The binder, a 91-residue helical minibinder, covers a largely helical surface of a bacterial CoA-binding protein. At the start, its first and third helices lie against a hydrophobic strip near the target's N-terminus, and the third also reaches a neighboring patch of aromatic and polar side chains. Every structure and every effect on binding described here is predicted by computation, not measured.

Target: MAEKRIIESINCFIHHNEPRDEEVTLLLKKARTIAIVGLSDTPTRDSHSVALYMMEKGYKIIPVNPKCSEILGEKSYPDLLSIPDKVDIVDIFRKTEFIAEIVDEAIKIKAGAVWMQLDLYHEQAARKAREAGLTVIESKCIKIEHAVLLG

Starting binder: SQASLDYTYSMYKIQLGQILTIIKNRTGATPEMEMLIKQNEKLLKKAEKSKGMKMEKYLFKFKKKFKLLVKLVNQKLNKVLAAEAKQELNQ

Each variant is compared with the reference, the best design up to that point. The first swaps Asn78 to Gln in binder helix 3, where the asparagine hydrogen-bonds to target Lys4. Predicted binding is essentially unchanged. Gln78 only grazes Lys4, and binder Asn74 and Leu77 also lose hold of it, suggesting that these contacts contribute little.

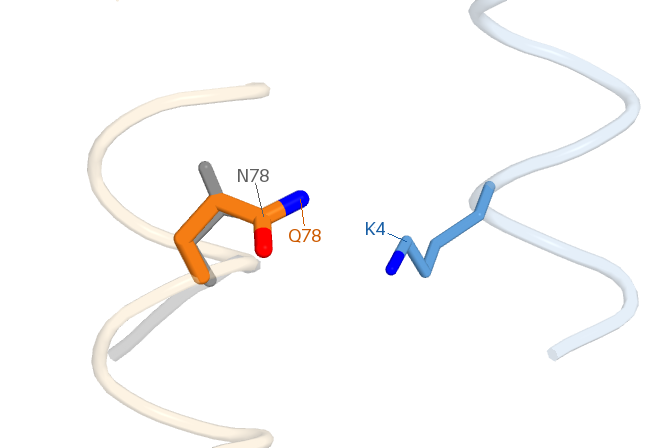
Asn78 to Gln beside target Lys4, with the old side chain gray, the new one orange and target residues blue, as in all close-ups. The close-ups each come from a single predicted structure, whose polar contacts are dashed; a bond that most other predictions lack is treated as absent in the text.

Lys64 to Leu, also in helix 3, replaces a salt-bridge partner of target Asp119. The prediction stays level. Leucine scarcely reaches target Asp119 and Ser139, so the bridge appears dispensable.

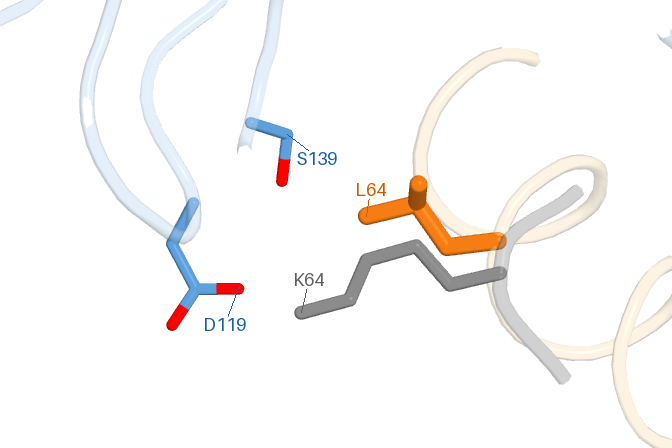
Lys64 to Leu with target Asp119 and Ser139.

The next variant combines Gln15 to His, Met53 to Ala, Lys67 to Glu and Lys71 to Met. Gln15, in helix 1, rests on target Ile10 and Phe13. In helix 3, Met53 touches target Glu97, Lys67 lies against target Ile14 and His15 and pairs with Glu18, and Lys71 has no stable partner. There is no clear predicted gain or loss. The new histidine keeps the glutamine's contacts, while Ala53 and Met71 make none. Glu67 brings like charge near target Glu18, but binder Lys63 takes over the salt bridge, perhaps compensating.

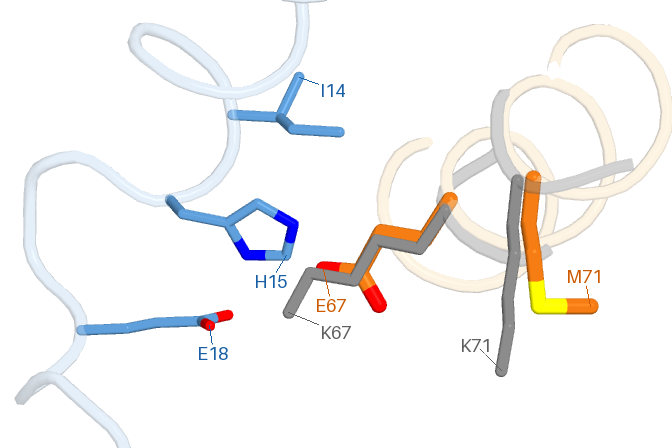
Lys67 to Glu and Lys71 to Met with target Ile14, His15 and Glu18.

Ile22 to Val and Arg26 to Val in helix 1 are tested with Phe60 to Gln and Asn74 to His in helix 3. On the target, Ile22 covers Glu3, Ile6 and Ile7; Arg26 pairs with Glu3; Phe60 lies on Tyr121 and Ser139; and Asn74 touches Ile7 and hydrogen-bonds to Lys4. The result is a predicted loss. Both valines touch only Glu3, Gln60 keeps only Tyr121, and His74 only Ile7. Poorer cover of the isoleucines and the missing salt bridge are plausible causes, though no swap is isolated.

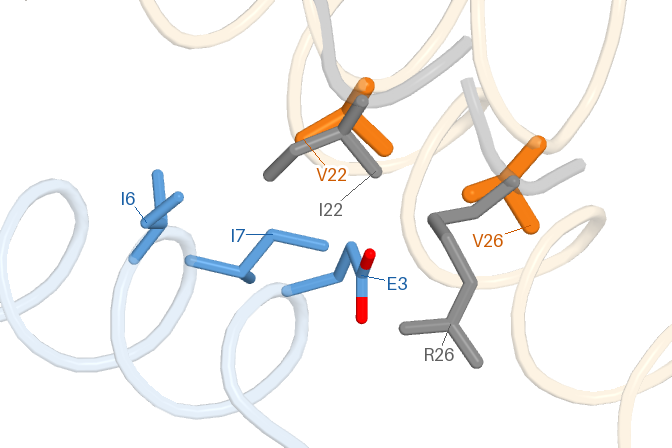
Ile22 to Val and Arg26 to Val with target Glu3, Ile6 and Ile7.

Another variant joins Met35 to Lys, at a helix 2 site without target contacts, with Phe60 to Arg and Asn74 to Ser, whose original residues meet the target's Tyr121 patch and Lys4 respectively. Predicted binding holds steady. Lys35 stays clear of the target, Arg60 rests on Tyr121, and Ser74 on Ile7. The hydrogen bonds to Lys4 disappear, again at little apparent cost.

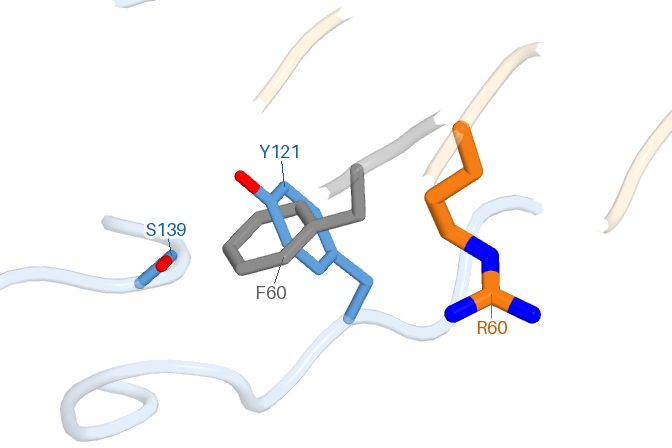
Phe60 to Arg with target Tyr121 and Ser139.

Lys67 to Ser, alone, shortens the side chain that meets target Ile14, His15 and Glu18. This makes no appreciable predicted difference. Serine hydrogen-bonds to His15, binder Tyr12 gains contact with Ile14, and Lys63 again pairs with Glu18, probably making Lys67 redundant.

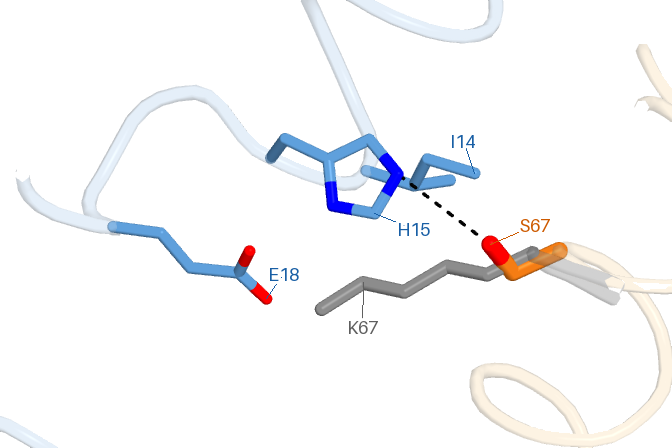
Lys67 to Ser with target Ile14, His15 and Glu18.

Phe60 to Arg and Lys67 to Ser are then combined with Asn40 to Ser and Glu56 to Ala. Asn40, in helix 2, has no stable target contact, whereas Glu56, in helix 3, lies on target Tyr121 and hydrogen-bonds to the backbone of Glu123. A predicted gain follows, and the variant becomes the reference with all four swaps.

Helix 3 now engages the target's C-terminal helix. Arg60 forms salt bridges with target Asp21 and Glu145 and lies along Ile144 and Val148, despite the like charge of nearby Lys140. Arginine suits such a site, offering a long nonpolar stem and a charged tip. Binder Met53 settles on target Asp46 and Cys141, and Ser1 hydrogen-bonds to Asp119, which Lys64 releases. Ala56 and Ser67 make only faint contact, and Ser40 none. Since Arg60 previously stayed on Tyr121, removing Glu56 may be what permits the move.

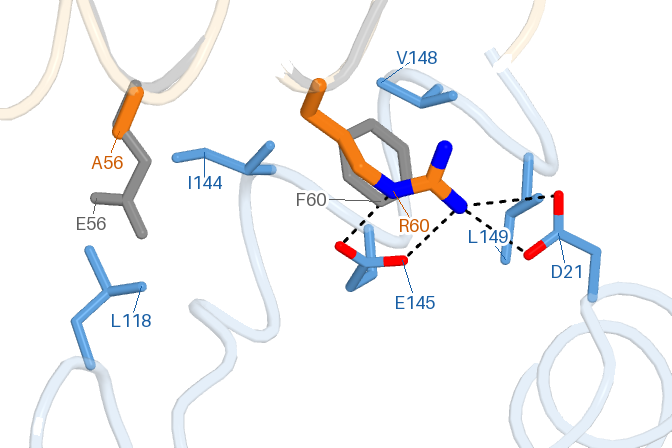
Phe60 to Arg and Glu56 to Ala with target Asp21, Ile144, Glu145 and Val148, the old binder laid onto the new pose.

Lys64 to Leu is retested in this setting, where the lysine brushes target Val148 and Leu149. It gives a predicted loss. Leucine sits just as loosely, near target Asp21 and Val148, and the contacts do not explain the decline.

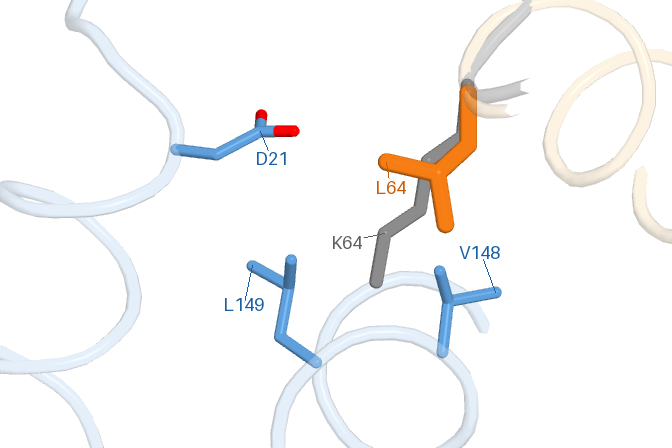
Lys64 to Leu with target Asp21, Val148 and Leu149.

Ala56 to Asp alters a residue in faint contact with target Leu118 and Ile144. The predicted loss is large. The binder shifts, leaving Asp56 loosely beside target His122, Glu123 and Gln124. Arg60 returns to Tyr121, and the contacts of Met53 with Asp46 and Ser1 with Asp119 vanish. A carboxylate is probably unwelcome beside the hydrophobic Leu118 and Ile144, which would also fit the earlier arrangement seen with Glu56.

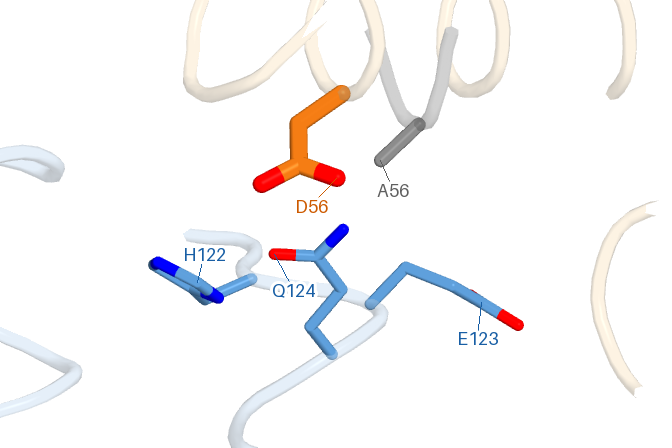
Ala56 to Asp with target His122, Glu123 and Gln124, the old binder laid onto the new pose.

Arg60 to Phe restores the original residue in place of the one bridging target Asp21 and Glu145. This brings a predicted loss. Phenylalanine lies on target Tyr121, Glu138 and Ser139, and the new contacts of Met53 and Ser1 are lost. Ala56 is therefore insufficient by itself, and the arrangement appears to need the arginine's charge pairing too.

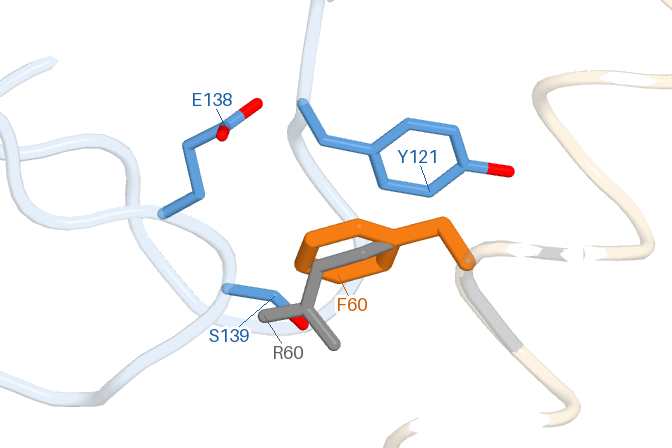
Arg60 to Phe with target Tyr121, Glu138 and Ser139, the old binder laid onto the new pose.

Asn74 to Ser is now tested alone, at the site touching target Lys4 and Ile7. The swap yields a predicted gain and joins the reference. Serine keeps Ile7, while both it and binder Asn78 go without a hydrogen bond to Lys4. No added contact explains the benefit, which may depend on context, as the earlier variant containing Ser74 was neutral.

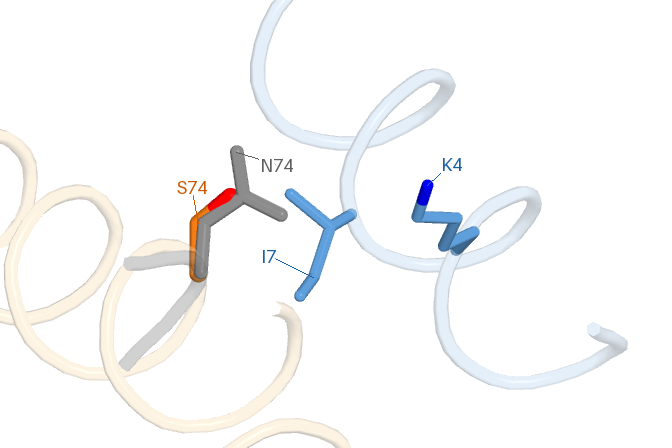
Asn74 to Ser with target Lys4 and Ile7.

Lys57 to Leu, Lys64 to Leu and Gln75 to Glu come together in helix 3. In the current reference, Lys57 rests on target Ile144, Lys64 hydrogen-bonds to the backbone of Val148, and Gln75 has no stable partner. The outcome is a predicted gain, and all three are carried forward. Leu57 and Leu64 sit against Ile144 and Val148 respectively, while Glu75 remains free. Paired leucines plausibly suit this hydrophobic face, but no single swap earns the credit, and Leu64 alone was neutral or unfavorable in earlier backgrounds.

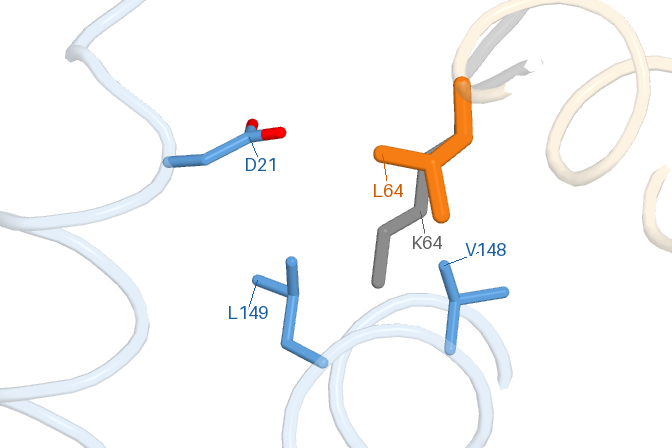
Lys64 to Leu with target Asp21, Val148 and Leu149.

Ile22 to Tyr, Phe66 to Ser and Leu77 to Arg all face the target's N-terminal strip, where Ile22 covers Glu3, Ile6 and Ile7, Phe66 covers Ile10 and Ile14, and Leu77 touches Glu3. Together they produce a large predicted loss. Tyr22 misses Ile6, Ser66 makes no stable contact, and Arg77 merely grazes Ile7. Binder Tyr7, Gln18 and Ser74 also lose contacts, suggesting that hydrophobic packing loosens along the strip.

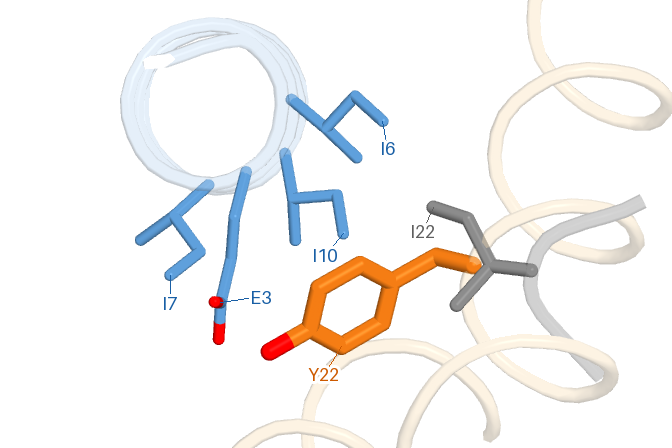
Ile22 to Tyr with target Glu3, Ile6, Ile7 and Ile10.

Leu57 to Glu, Arg60 to Gln, Phe66 to Leu and Leu81 to Arg span helix 3. The first two original residues engage the target's Ile144 and Glu145 region, Phe66 covers Ile10 and Ile14, and Leu81 touches Lys4. A large predicted loss results, with a shifted pose. Glu57 has no partner, Gln60 moves to target Tyr121, Leu66 keeps only Ile14, and Arg81 touches Met1 while placing positive charge near Lys4. Losing the hold on the C-terminal helix likely contributes, although the effects cannot be separated.

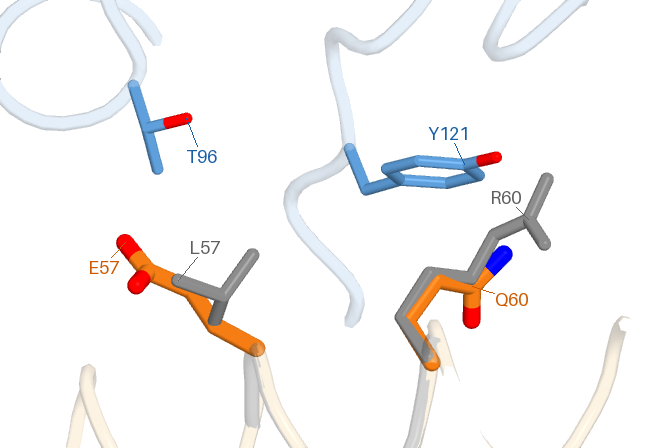
Arg60 to Gln and Leu57 to Glu with target Thr96 and Tyr121, the old binder laid onto the new pose.

Gly17 to Ser changes a helix 1 position with no stable target contact. Predicted binding is about the same. Serine also stays off the interface, which probably explains the tolerance.

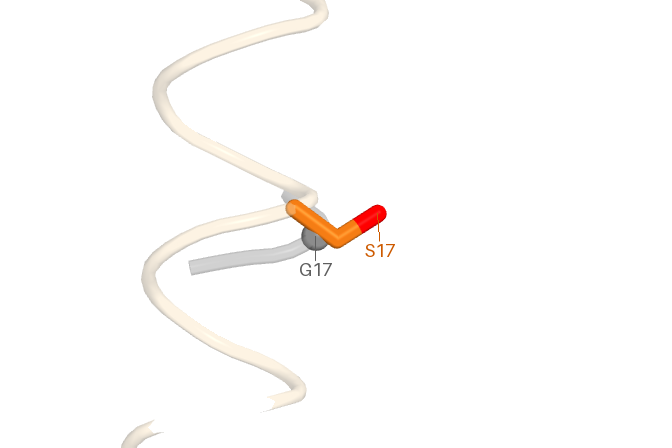
Gly17 to Ser, with no target residue close enough to be drawn.

Arg60 to Met is combined with Lys63 to Asn, Leu77 to Ile and Leu81 to Ala. Arg60 bridges target Asp21 and Glu145, Lys63 pairs with Glu18 and hydrogen-bonds to the Ile14 backbone, and the leucines touch Glu3 and Lys4. The variant shows a large predicted loss. Its placement is too uncertain to assign contacts, but removing both positive charges from an acidic region is a plausible cause.

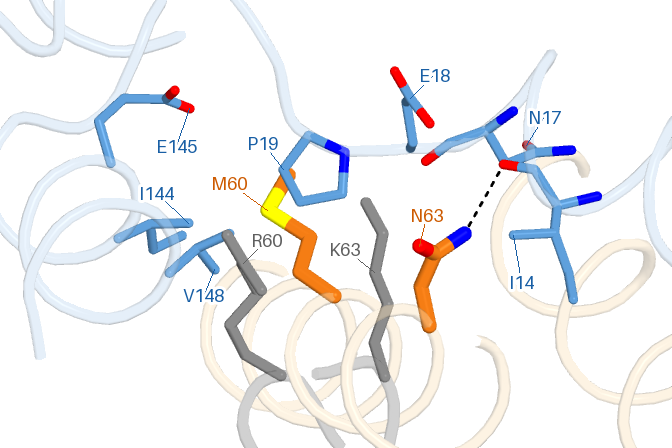
Arg60 to Met and Lys63 to Asn with target Ile14, Glu18, Ile144, Glu145 and Val148.

Tyr12 to Gly, Arg60 to Lys, Lys61 to Ala and Leu77 to Gln are tested together. On the target, Tyr12 rests on Phe13, Arg60 holds Asp21 and Glu145, Lys61 brushes Val148, and Leu77 touches Glu3. Here too the predicted loss is large, and no reliable pose emerges. Glycine may destabilize helix 1, and lysine may not reproduce arginine's bridging geometry, but neither explanation is tested alone.

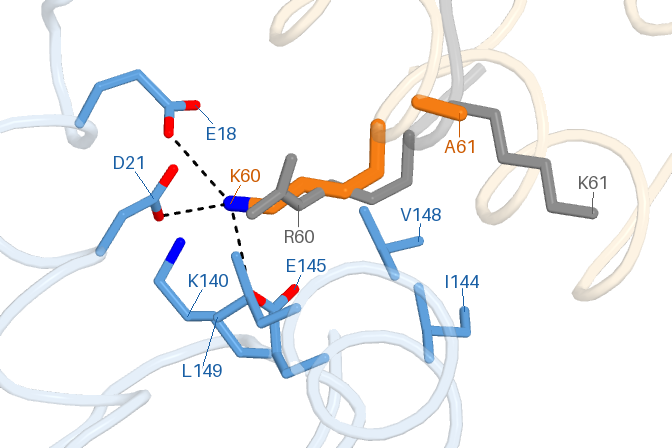
Arg60 to Lys and Lys61 to Ala with target Asp21, Ile144, Glu145 and Val148.

The best design overall carries Asn40 to Ser, Glu56 to Ala, Lys57 to Leu, Phe60 to Arg, Lys64 to Leu, Lys67 to Ser, Asn74 to Ser and Gln75 to Glu. It shows a large predicted gain over the start, with a confidently modelled interface.

Final binder: SQASLDYTYSMYKIQLGQILTIIKNRTGATPEMEMLIKQSEKLLKKAEKSKGMKMALYLRKFKLKFSLLVKLVSEKLNKVLAAEAKQELNQ

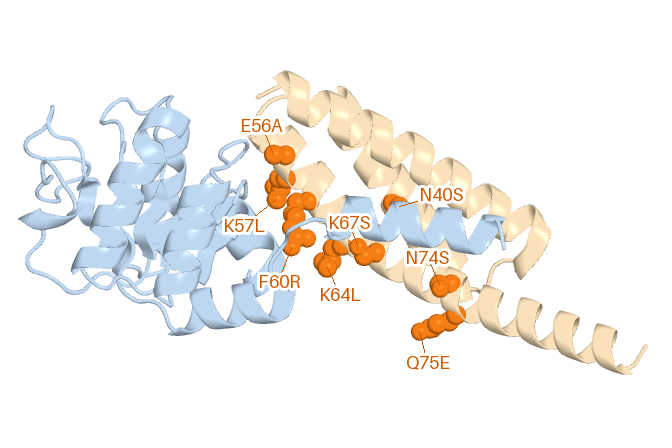
The final complex, with the target pale blue, the binder pale orange and side chains that differ from the start as orange spheres.

The predictions favor a binder that holds two parts of this target. Along the N-terminal strip of Ile6, Ile7, Ile10, Phe13 and Ile14, they favor retaining the binder's hydrophobic cover from Tyr7, Met11, Tyr12, Ile19, Ile22 and Phe66, flanked by Arg26 and Lys63 opposite target Glu3 and Glu18. Where tested, that support comes from combined swaps. At the C-terminal helix, the evidence from single swaps is firmer: binder position 60 is best as arginine, reaching target Asp21 and Glu145, with a small, uncharged alanine at 56. Leucines at 57 and 64 are favored in combination over target Ile144 and Val148, and serine suffices at 74, since hydrogen bonds to target Lys4 appear expendable. The changes to avoid are an acidic residue at 56, replacement of Arg60, and swaps that thin the packing over the target's isoleucines.